# Mutating a nanobody against a PTS EIIB type-4 domain

The nanobody covered a patch of its target made of beta strand, a neighbouring helical stretch and the adjoining loops. This surface offered exposed backbone for hydrogen bonding, nonpolar side chains for packing, and arginines among its charged residues. The target was a PTS EIIB type-4 domain-containing protein from Bacillota. All structures and binding changes described here were computed, not measured at the bench.

Target sequence: MVKYLRVDERLLHGQVAVTWINQVSPTSILIANDEIMENEVAKMALKMVKPAGINLAIRSVDDGAKLLNDPRTEKLQVFVIVRTVQDALRLVRQTTGIQHINIGGIKKKEGSRLVGAAVYVNDDDIETIKKLVEEVGSVEFQMVPADTPKSAKNIL

Starting nanobody: QVKLEESGGGLVQAGGSLRLSCAASGSTDIIDSMGWFRQAPGKEREFVADIRWSGGSTYYADSVKGRFTIYRDNYKNTVYLQMNSLKPEDTAVYYCNAKFRFFDNEYWGQGTQVTVSS

Predicted starting complex, target first:
Amino acid sequence: MVKYLRVDERLLHGQVAVTWINQVSPTSILIANDEIMENEVAKMALKMVKPAGINLAIRSVDDGAKLLNDPRTEKLQVFVIVRTVQDALRLVRQTTGIQHINIGGIKKKEGSRLVGAAVYVNDDDIETIKKLVEEVGSVEFQMVPADTPKSAKNIL
Amino acid sequence: QVKLEESGGGLVQAGGSLRLSCAASGSTDIIDSMGWFRQAPGKEREFVADIRWSGGSTYYADSVKGRFTIYRDNYKNTVYLQMNSLKPEDTAVYYCNAKFRFFDNEYWGQGTQVTVSS
Repeated sequence: MVKYLRVDERLLHGQVAVTWINQVSPTSILIANDEIMENEVAKMALKMVKPAGINLAIRSVDDGAKLLNDPRTEKLQVFVIVRTVQDALRLVRQTTGIQHINIGGIKKKEGSRLVGAAVYVNDDDIETIKKLVEEVGSVEFQMVPADTPKSAKNIL
Repeated sequence: QVKLEESGGGLVQAGGSLRLSCAASGSTDIIDSMGWFRQAPGKEREFVADIRWSGGSTYYADSVKGRFTIYRDNYKNTVYLQMNSLKPEDTAVYYCNAKFRFFDNEYWGQGTQVTVSS
């Protein structure tokens, strides 16, 4: 089952491994991203930061959904990481049981504005986040576990 | 998480036999295969044998074919390596390995020493 779903522009990095993975204590990590499937160097870097004793899968978004939907993975506690809110919505729509989404970091880009501690969103991101709020209900901006979470429903 | 524990190593004379065991514990219902590798001093770790969990297909390194047999216990998450007609060149630390469906990492035991004296 999906224990936690995080949007993070850097996917898995040392801060996520030290803070969020320790806080959530999953059995397994799924990194779901289409672009990384063609980048062996980036996949190697993600494998190097994986915490010891935790399973890791790096998959496309669609193949990640297939992993999450397989009955043999039901007893696993999966921490899911996607790069974008658009990919989070794709995953939510192909799976069941995702009840919480954390938006950790989205870098500044053209047309973006700050809505969380380090979360910059453009109009497309805002539209997607509103769909996530409607379909999941619990969508929060929070960079690290020590931060007070900010509900997307209240800000957008 | 998965833990692998090897046992059954030891000292044996050339021509003798040993049986290695590897017990898997933890989240084992997604095992794809288990097997054995070995590493002699100053050499790289090399493949010895593997068994697929579905269907029970086995595969062996050429250097051990006909002498070693890998099999599993149907009631436990345990794999065995029966090693017959042992030679001094079989001397190594033997490592259990497990590969799981869905995940990109694999698991290793801590190893068990096999020493074949002439």

Residues are numbered sequentially along each chain, not by an antibody scheme. At the start, the binder's CDR3 loop made most of the contacts. Its Phe102 lay against target Leu67, Asp70, Arg72 and Thr73, and its Phe103 against target Ser28, Asn55, Leu56, Ala57 and Leu76. Binder Asp104 hydrogen-bonded to the target's backbone and formed a salt bridge with target Arg59. Each candidate was made from the running best, initially this design, and compared with it.

Candidate 1. With Asp29Ser + Ser33Val, both in CDR1, predicted affinity rose. Asp29 had only grazed target Lys75, whereas the small, neutral serine hydrogen-bonded to target Asn55. Position 33 had no lasting contact before or after. Elsewhere, binder Val2 and Tyr107 gained hydrogen bonds to the backbone of target Gly53 and Ile54, respectively, while binder Asn105 lost its bond to target Asn55. The new bonds may have outweighed that loss, though neither mutation was tested alone. This became the running best.

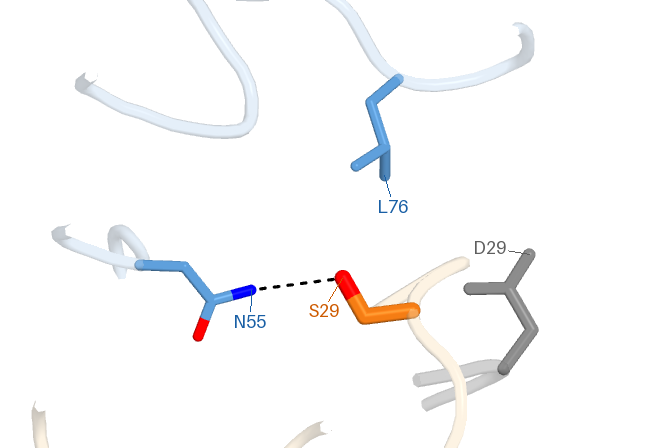
Asp29Ser near target Asn55 and Leu76, with the old binder laid onto the new pose, the old side chain gray, the new one orange and target residues blue. Only one of the repeated predictions is pictured each time, with dashes for its possible hydrogen bonds; a bond that most other predictions lack is treated as absent in the text.

Candidate 2. Ile30Leu + Phe100Ser + Phe102Leu ranked better. In CDR1, residue 30 moved its packing from target Arg72 to Leu76, a natural partner for leucine. In CDR3, Ser100 gave up a marginal contact with target Asn55. Leu102 kept the backbone hydrogen bond to target Arg59 and still rested on Asp70 and Arg72, though no longer on Leu67 or Thr73. Binder Asp32 gained a salt bridge with target Arg72, the backbone of binder Arg101 bonded to target Arg59, and binder Asn105 recovered its bond to target Asn55, while the Val2 bond was lost. Smaller side chains may have let the loops settle differently. All three mutations were carried forward.

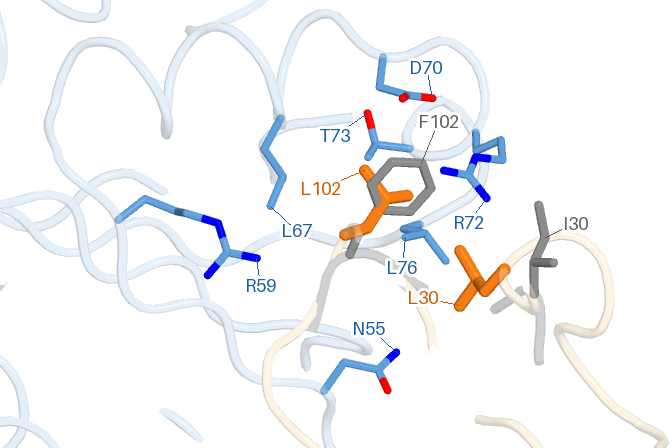
Phe102Leu and Ile30Leu with target residues including Arg59, Asp70, Arg72 and Leu76.

Candidate 3. Gly55Asp + Arg101Tyr + Glu106Gly decreased predicted affinity. Tyrosine removed a positive charge near target Arg72 and packed against that residue, but position 101 lost its backbone bond to target Arg59. The salt bridge from binder Asp32 also disappeared. Binder positions 55, in CDR2, and 106, in CDR3, had no stable contact in either form. The lost polar contacts may explain the decline, and the running best stayed as it was.

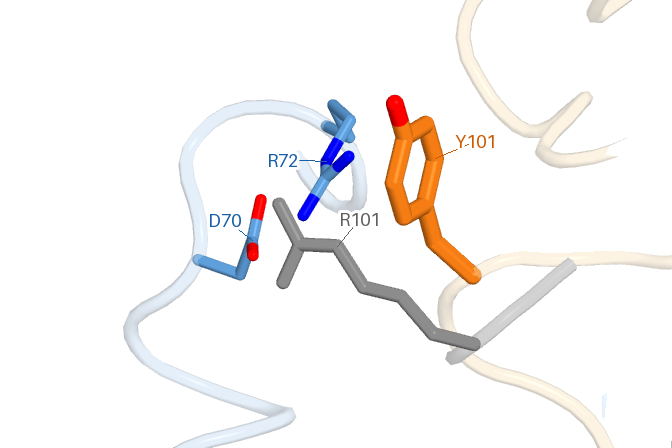
Arg101Tyr beside target Asp70 and Arg72.

Candidate 4. Leu102Phe + Asn105Asp ranked far worse. The restored ring reached target Leu67 and Thr73 again, and Asp105 formed a salt bridge with target Lys50 while giving up the hydrogen bond to Asn55. However, binder Asp32 lost its salt bridge with target Arg72, and binder Arg101 its backbone bond to target Arg59. New contacts at the mutated sites apparently did not make up for losses elsewhere.

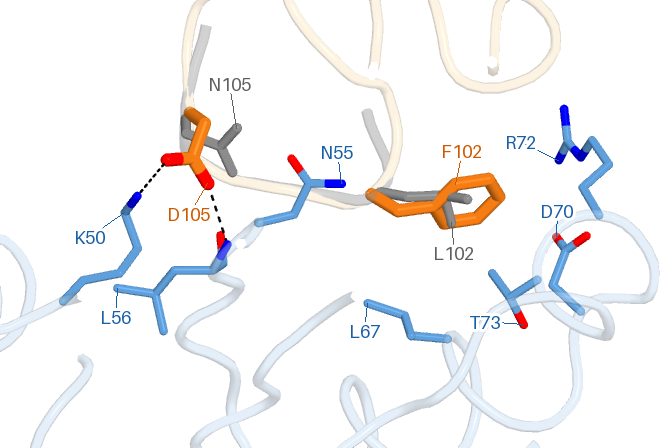
Leu102Phe and Asn105Asp with target residues including Lys50, Asn55, Leu67 and Arg72.

Candidate 5. Phe103Tyr + Asp104Tyr + Tyr107Leu was expected to be a much weaker binder. It could not be placed reliably on the target, so only the old contacts offered clues. Phe103 had occupied a largely nonpolar site, where an added hydroxyl might fit poorly. Tyrosine could not reproduce the salt bridge from Asp104 to target Arg59, nor could leucine supply the side-chain hydrogen bond from Tyr107 to target Asn55.

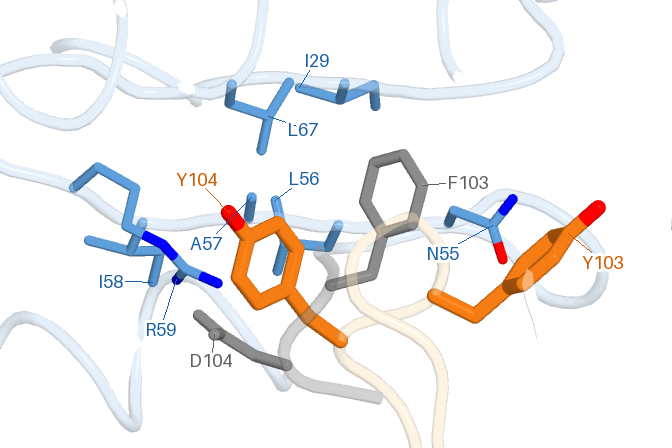
Phe103Tyr and Asp104Tyr laid onto the earlier design's pose, near target Asn55, Ala57 and Arg59.

Candidate 6. After Ser29Gln + Phe103Ser + Asn105Met, predicted affinity fell sharply, and the binding arrangement was uncertain. Ser29 had only brushed target Arg72 in the running best, but the other two sites had more to lose. Serine at 103 removed the ring that had covered the target strand, and methionine lacked the amide with which Asn105 had bonded to target Asn55 and the Leu56 backbone.

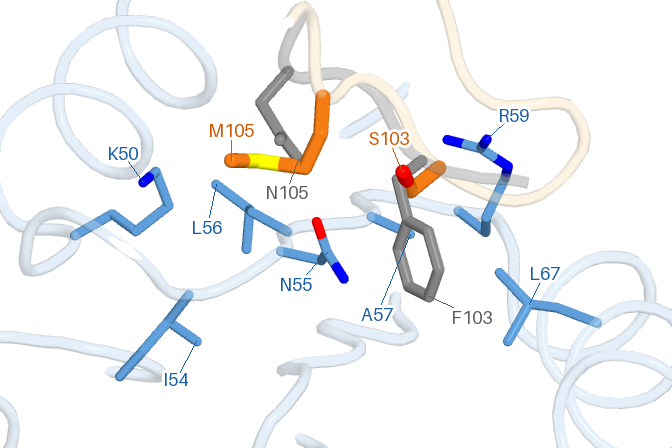
Phe103Ser and Asn105Met laid onto the earlier design's pose, near target Asn55, Leu56 and Ala57.

Candidate 7. Lys99Arg + Arg101Tyr ranked worse. Residue 99, in CDR3, made no persistent target contact as either lysine or arginine. Tyr101 kept the backbone bond to target Arg59 and removed the like charge beside Arg72, which looked harmless. Binder Asn105 lost its hydrogen bond to target Asn55, a possible cost, but contacts at the mutated sites did not explain the result.

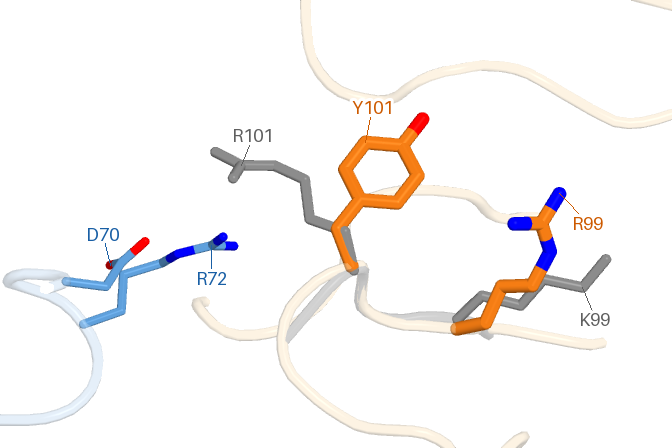
Arg101Tyr and Lys99Arg with target Asp70 and Arg72.

Candidate 8. Leu30Gly + Asp32Glu + Asp104Gly brought a large decrease in predicted affinity, with no dependable pose. The glycines removed the side chains that had packed against target Leu76 and paired with target Arg59, and they probably loosened both loops. Glu32 kept its negative charge, but its extra length could have altered the fit to target Arg72.

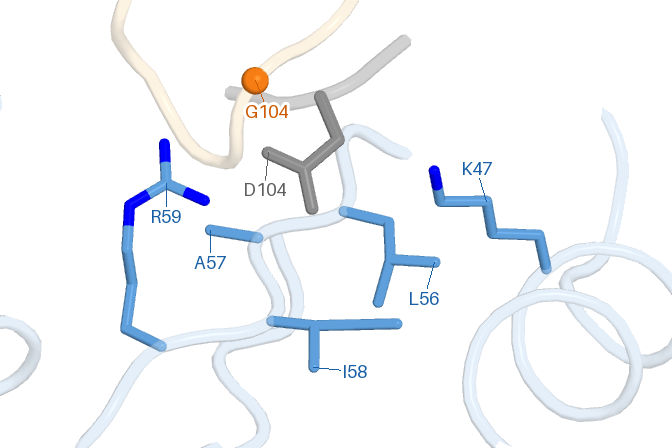
Asp104Gly laid onto the earlier design's pose, near target Leu56, Ile58 and Arg59.

Candidate 9. Arg101Glu + Leu102Phe ranked far below the running best. Both original residues had bonded through their backbones to target Arg59. A negative charge at 101 might seem suited to nearby target Arg72, but the modelled complex was too uncertain to show any such pairing. As in candidate 4, phenylalanine returned to 102 alongside another mutation, so its share of the loss was unknown.

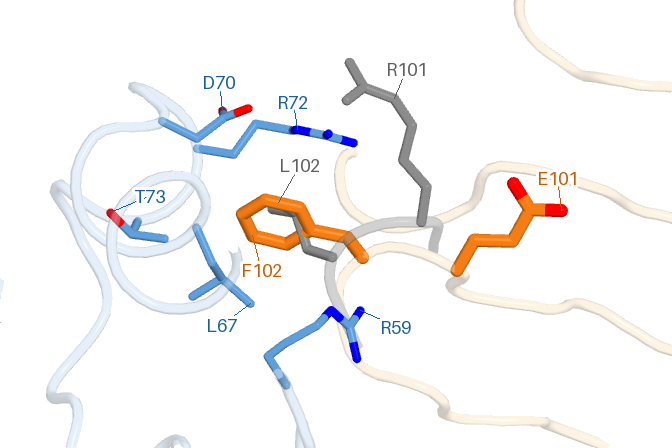
Leu102Phe and Arg101Glu with target residues including Arg59, Asp70 and Arg72.

Candidate 10. With Leu30Phe + Ile31Met, predicted affinity fell steeply. Phe30 still lay against target Leu76, and Met31 lost only a glancing contact with target Arg72. The clearer change was in CDR3, where binder Asn105 and Tyr107 both lost their hydrogen bonds to target Asn55. Reshaping CDR1 may therefore have disturbed the neighbouring loop.

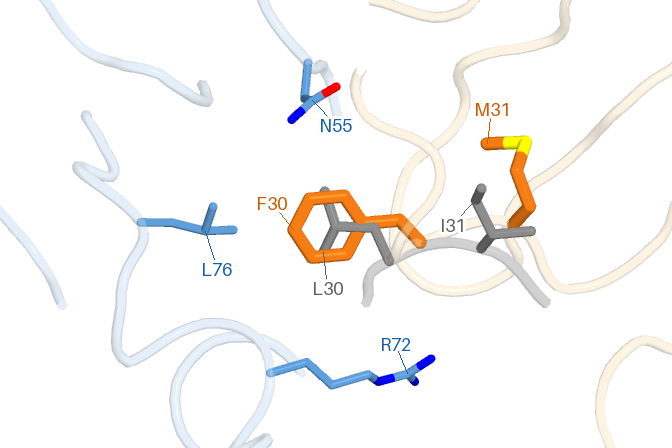
Leu30Phe and Ile31Met with target Asn55, Arg72 and Leu76.

Candidate 11. Asp32Trp + Arg101Tyr + Asp104Leu was expected to bind far more weakly, and no trustworthy pose emerged. Asp32 and Asp104 had paired with target Arg72 and Arg59, respectively. Their hydrophobic replacements could not balance those charges, and leucine's side chain could not hydrogen-bond to the backbone of target Ile58. These losses were a plausible cause.

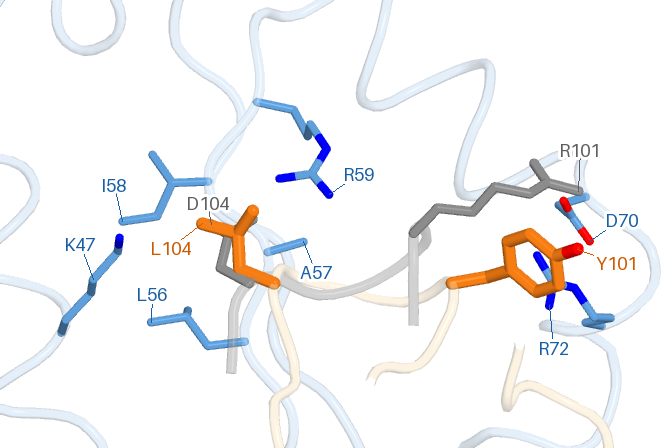
Arg101Tyr and Asp104Leu laid onto the earlier design's pose, near target Ile58, Arg59 and Arg72.

Candidate 12. Asp32His + Leu102Glu + Phe103Thr ranked far worse, leaving the binder's placement unresolved. Histidine removed the acidic partner of target Arg72. Glutamate put a negative charge where leucine had rested against target Asp70, and threonine was probably too small to fill the site of Phe103. Any of these could have contributed.

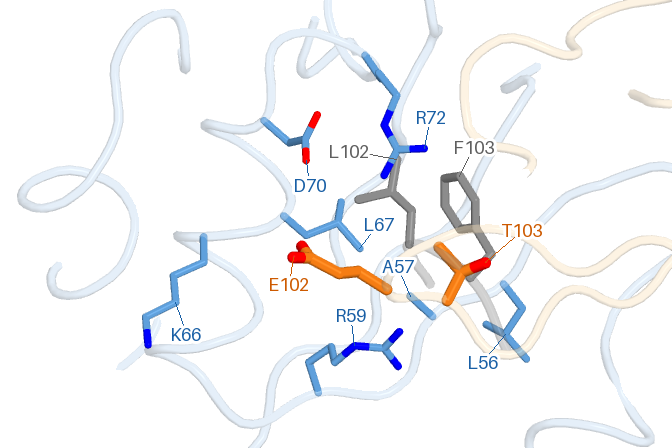
Phe103Thr and Leu102Glu laid onto the earlier design's pose, near target Ala57, Leu67 and Asp70.

Candidate 13. For Arg101Lys + Leu102Gln, predicted affinity decreased greatly, and the new contacts could not be read with confidence. Lysine preserved the positive charge near target Arg72, while glutamine made residue 102 polar. Leu102 had packed against target Asp70 and Arg72, so the site may prefer a nonpolar group against the carbon portions of those charged residues.

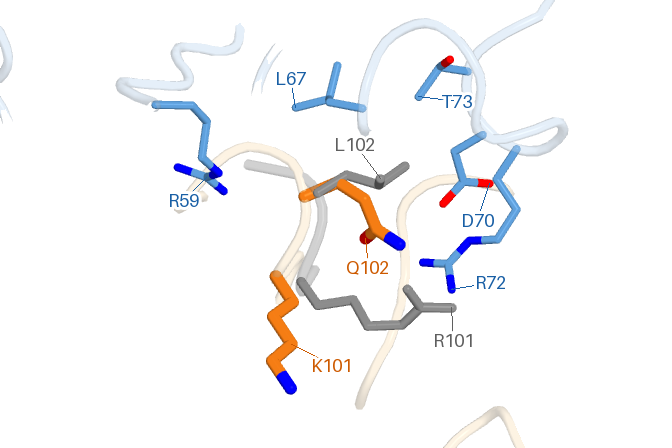
Leu102Gln and Arg101Lys with target residues including Leu67, Asp70 and Arg72.

Candidate 14. Leu30Gly + Leu102Phe gave a much weaker predicted binder with no well-defined pose. Glycine removed the side chain that had met target Leu76, while phenylalanine added bulk beside target Asp70 and Arg72. That ring had been accommodated in the starting design, so any penalty from it may have depended on the surrounding residues.

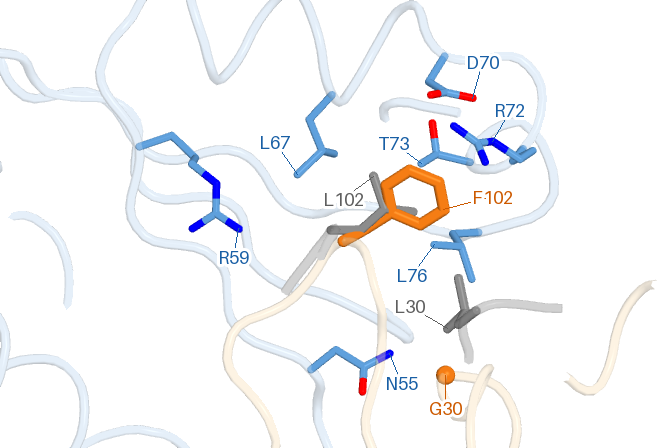
Leu102Phe and Leu30Gly with target residues including Leu67, Arg72 and Leu76.

Candidate 15. Arg101Tyr + Glu106Gly increased predicted affinity. Tyr101 retained the backbone bond to target Arg59 without placing a positive charge beside Arg72, and the backbone of binder Leu30 gained a hydrogen bond to that same Arg72. Residue 106 still had no stable contact. Relief of repulsion may have helped, but Arg101Tyr had also appeared in candidates that ranked worse, so the gain belonged to the pair. Candidate 3 differed from this one only by binder Gly55Asp, which marked that mutation as unfavorable here despite its lack of direct contact. The pair joined the running best.

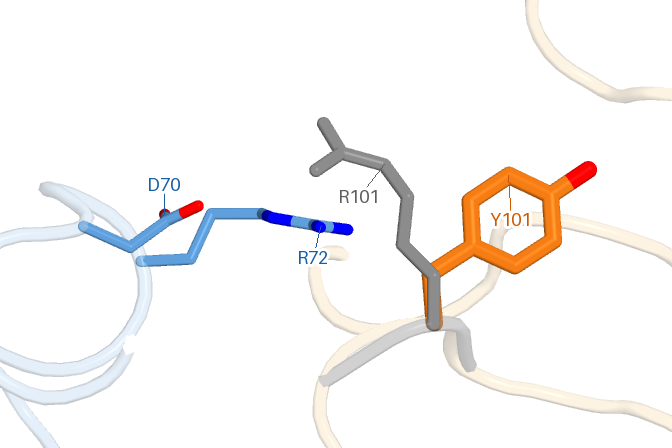
Arg101Tyr with target Asp70 and Arg72.

Candidate 16. Ser54Arg + Tyr101Asn + Asn105Gly ranked far worse than the new running best. Binder residue 54, in CDR2, formed no lasting contact, and Asn101 kept the backbone bond to target Arg59. Gly105, however, lost the hydrogen bonds to target Asn55 and Leu56. In CDR1, Ser29 and Leu30 lost their backbone bonds to target Arg72, and Leu30 came away from target Leu76. The decline probably reflected this loosening of both loops.

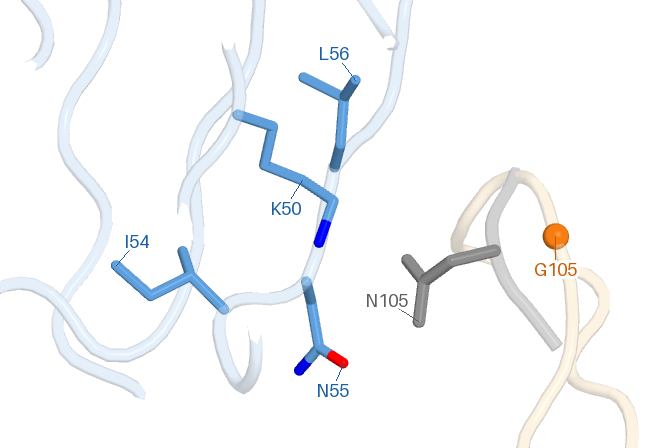
Asn105Gly with target Lys50, Ile54, Asn55 and Leu56.

Candidate 17. With Leu30Ile + Leu102Phe + Asp104Arg, predicted affinity fell a long way, and the pose was unreliable. The first two mutations restored starting residues in place of leucines that had packed against target Leu76 and around Leu67. The third reversed the charge facing target Arg59, probably turning attraction into repulsion.

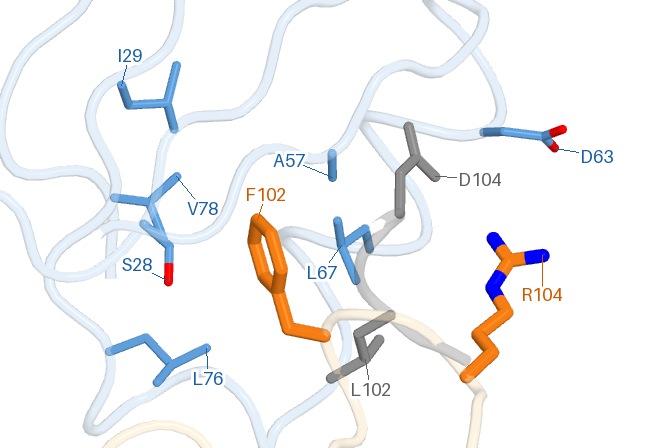
Leu102Phe and Asp104Arg with target residues including Ala57, Asp63, Leu67 and Leu76.

Candidate 18. Ser29Phe + Leu102Arg + Asn105His was expected to be a far weaker binder, and it found no convincing position on the target. Phenylalanine added bulk where the Ser29 backbone had bonded to target Arg72, and Arg102 brought a positive charge toward the same residue. Histidine may also have failed to match the bonds from Asn105 to target Asn55 and Leu56. None of these mutations was kept.

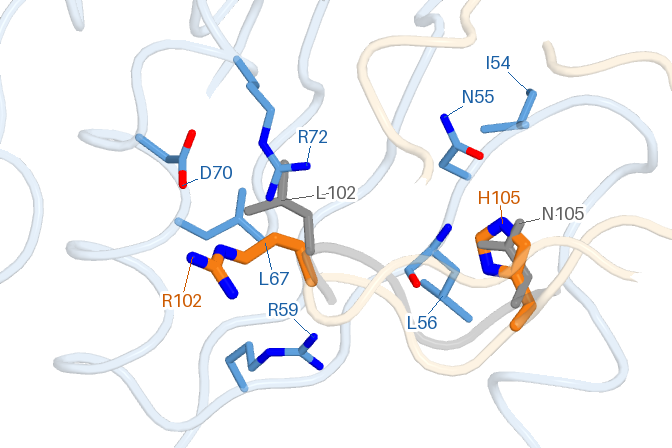
Leu102Arg and Asn105His laid onto the earlier design's pose, near target Asn55, Leu56 and Arg72.

The best design overall was candidate 15, which ranked far better than the start and had a confidently predicted interface. It carried Asp29Ser + Ile30Leu + Ser33Val + Phe100Ser + Arg101Tyr + Phe102Leu + Glu106Gly.

Final nanobody: QVKLEESGGGLVQAGGSLRLSCAASGSTSLIDVMGWFRQAPGKEREFVADIRWSGGSTYYADSVKGRFTIYRDNYKNTVYLQMNSLKPEDTAVYYCNAKSYLFDNGYWGQGTQVTVSS

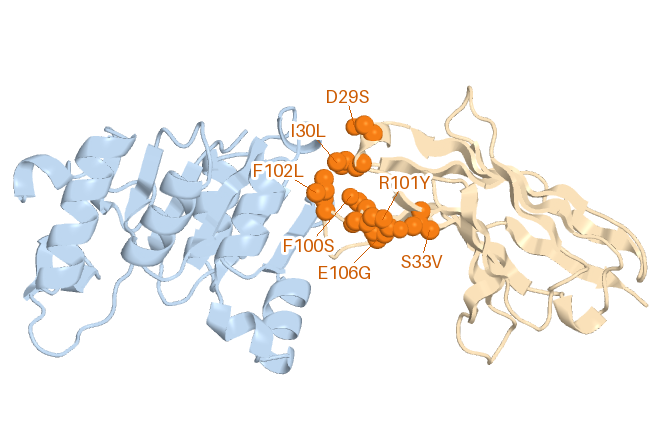
The whole final complex, with the target pale blue, the binder pale orange and side chains that differ from the start as orange spheres.

The predictions favored a binder whose CDR3 residues 102 to 105 carried the interface. Leucine suited position 102, against target Leu67, Asp70 and Arg72, and phenylalanine suited 103, between the target strand and Leu76. Aspartate at 104 paired its backbone with target Leu56 while its side chain engaged the Ile58 backbone and Arg59. Asparagine at 105 and tyrosine at 107 supplied hydrogen bonds to target Asn55. In CDR1, the favored residues were a small serine at 29, leucine at 30 against target Leu76, and aspartate at 32 opposite target Arg72. Neutral tyrosine at 101 was favored when paired with glycine at 106.

The predictions disfavored candidates that replaced binder Asp32, Phe103, Asp104 or Asn105, exchanged Leu102 for a polar, charged or aromatic residue, or shrank or enlarged Leu30. Those mutations always came with others, so they are warnings about combinations more than rules for single positions. Aspartate at binder position 55 was also disfavored, a reminder that a residue with no direct target contact can still lower predicted affinity.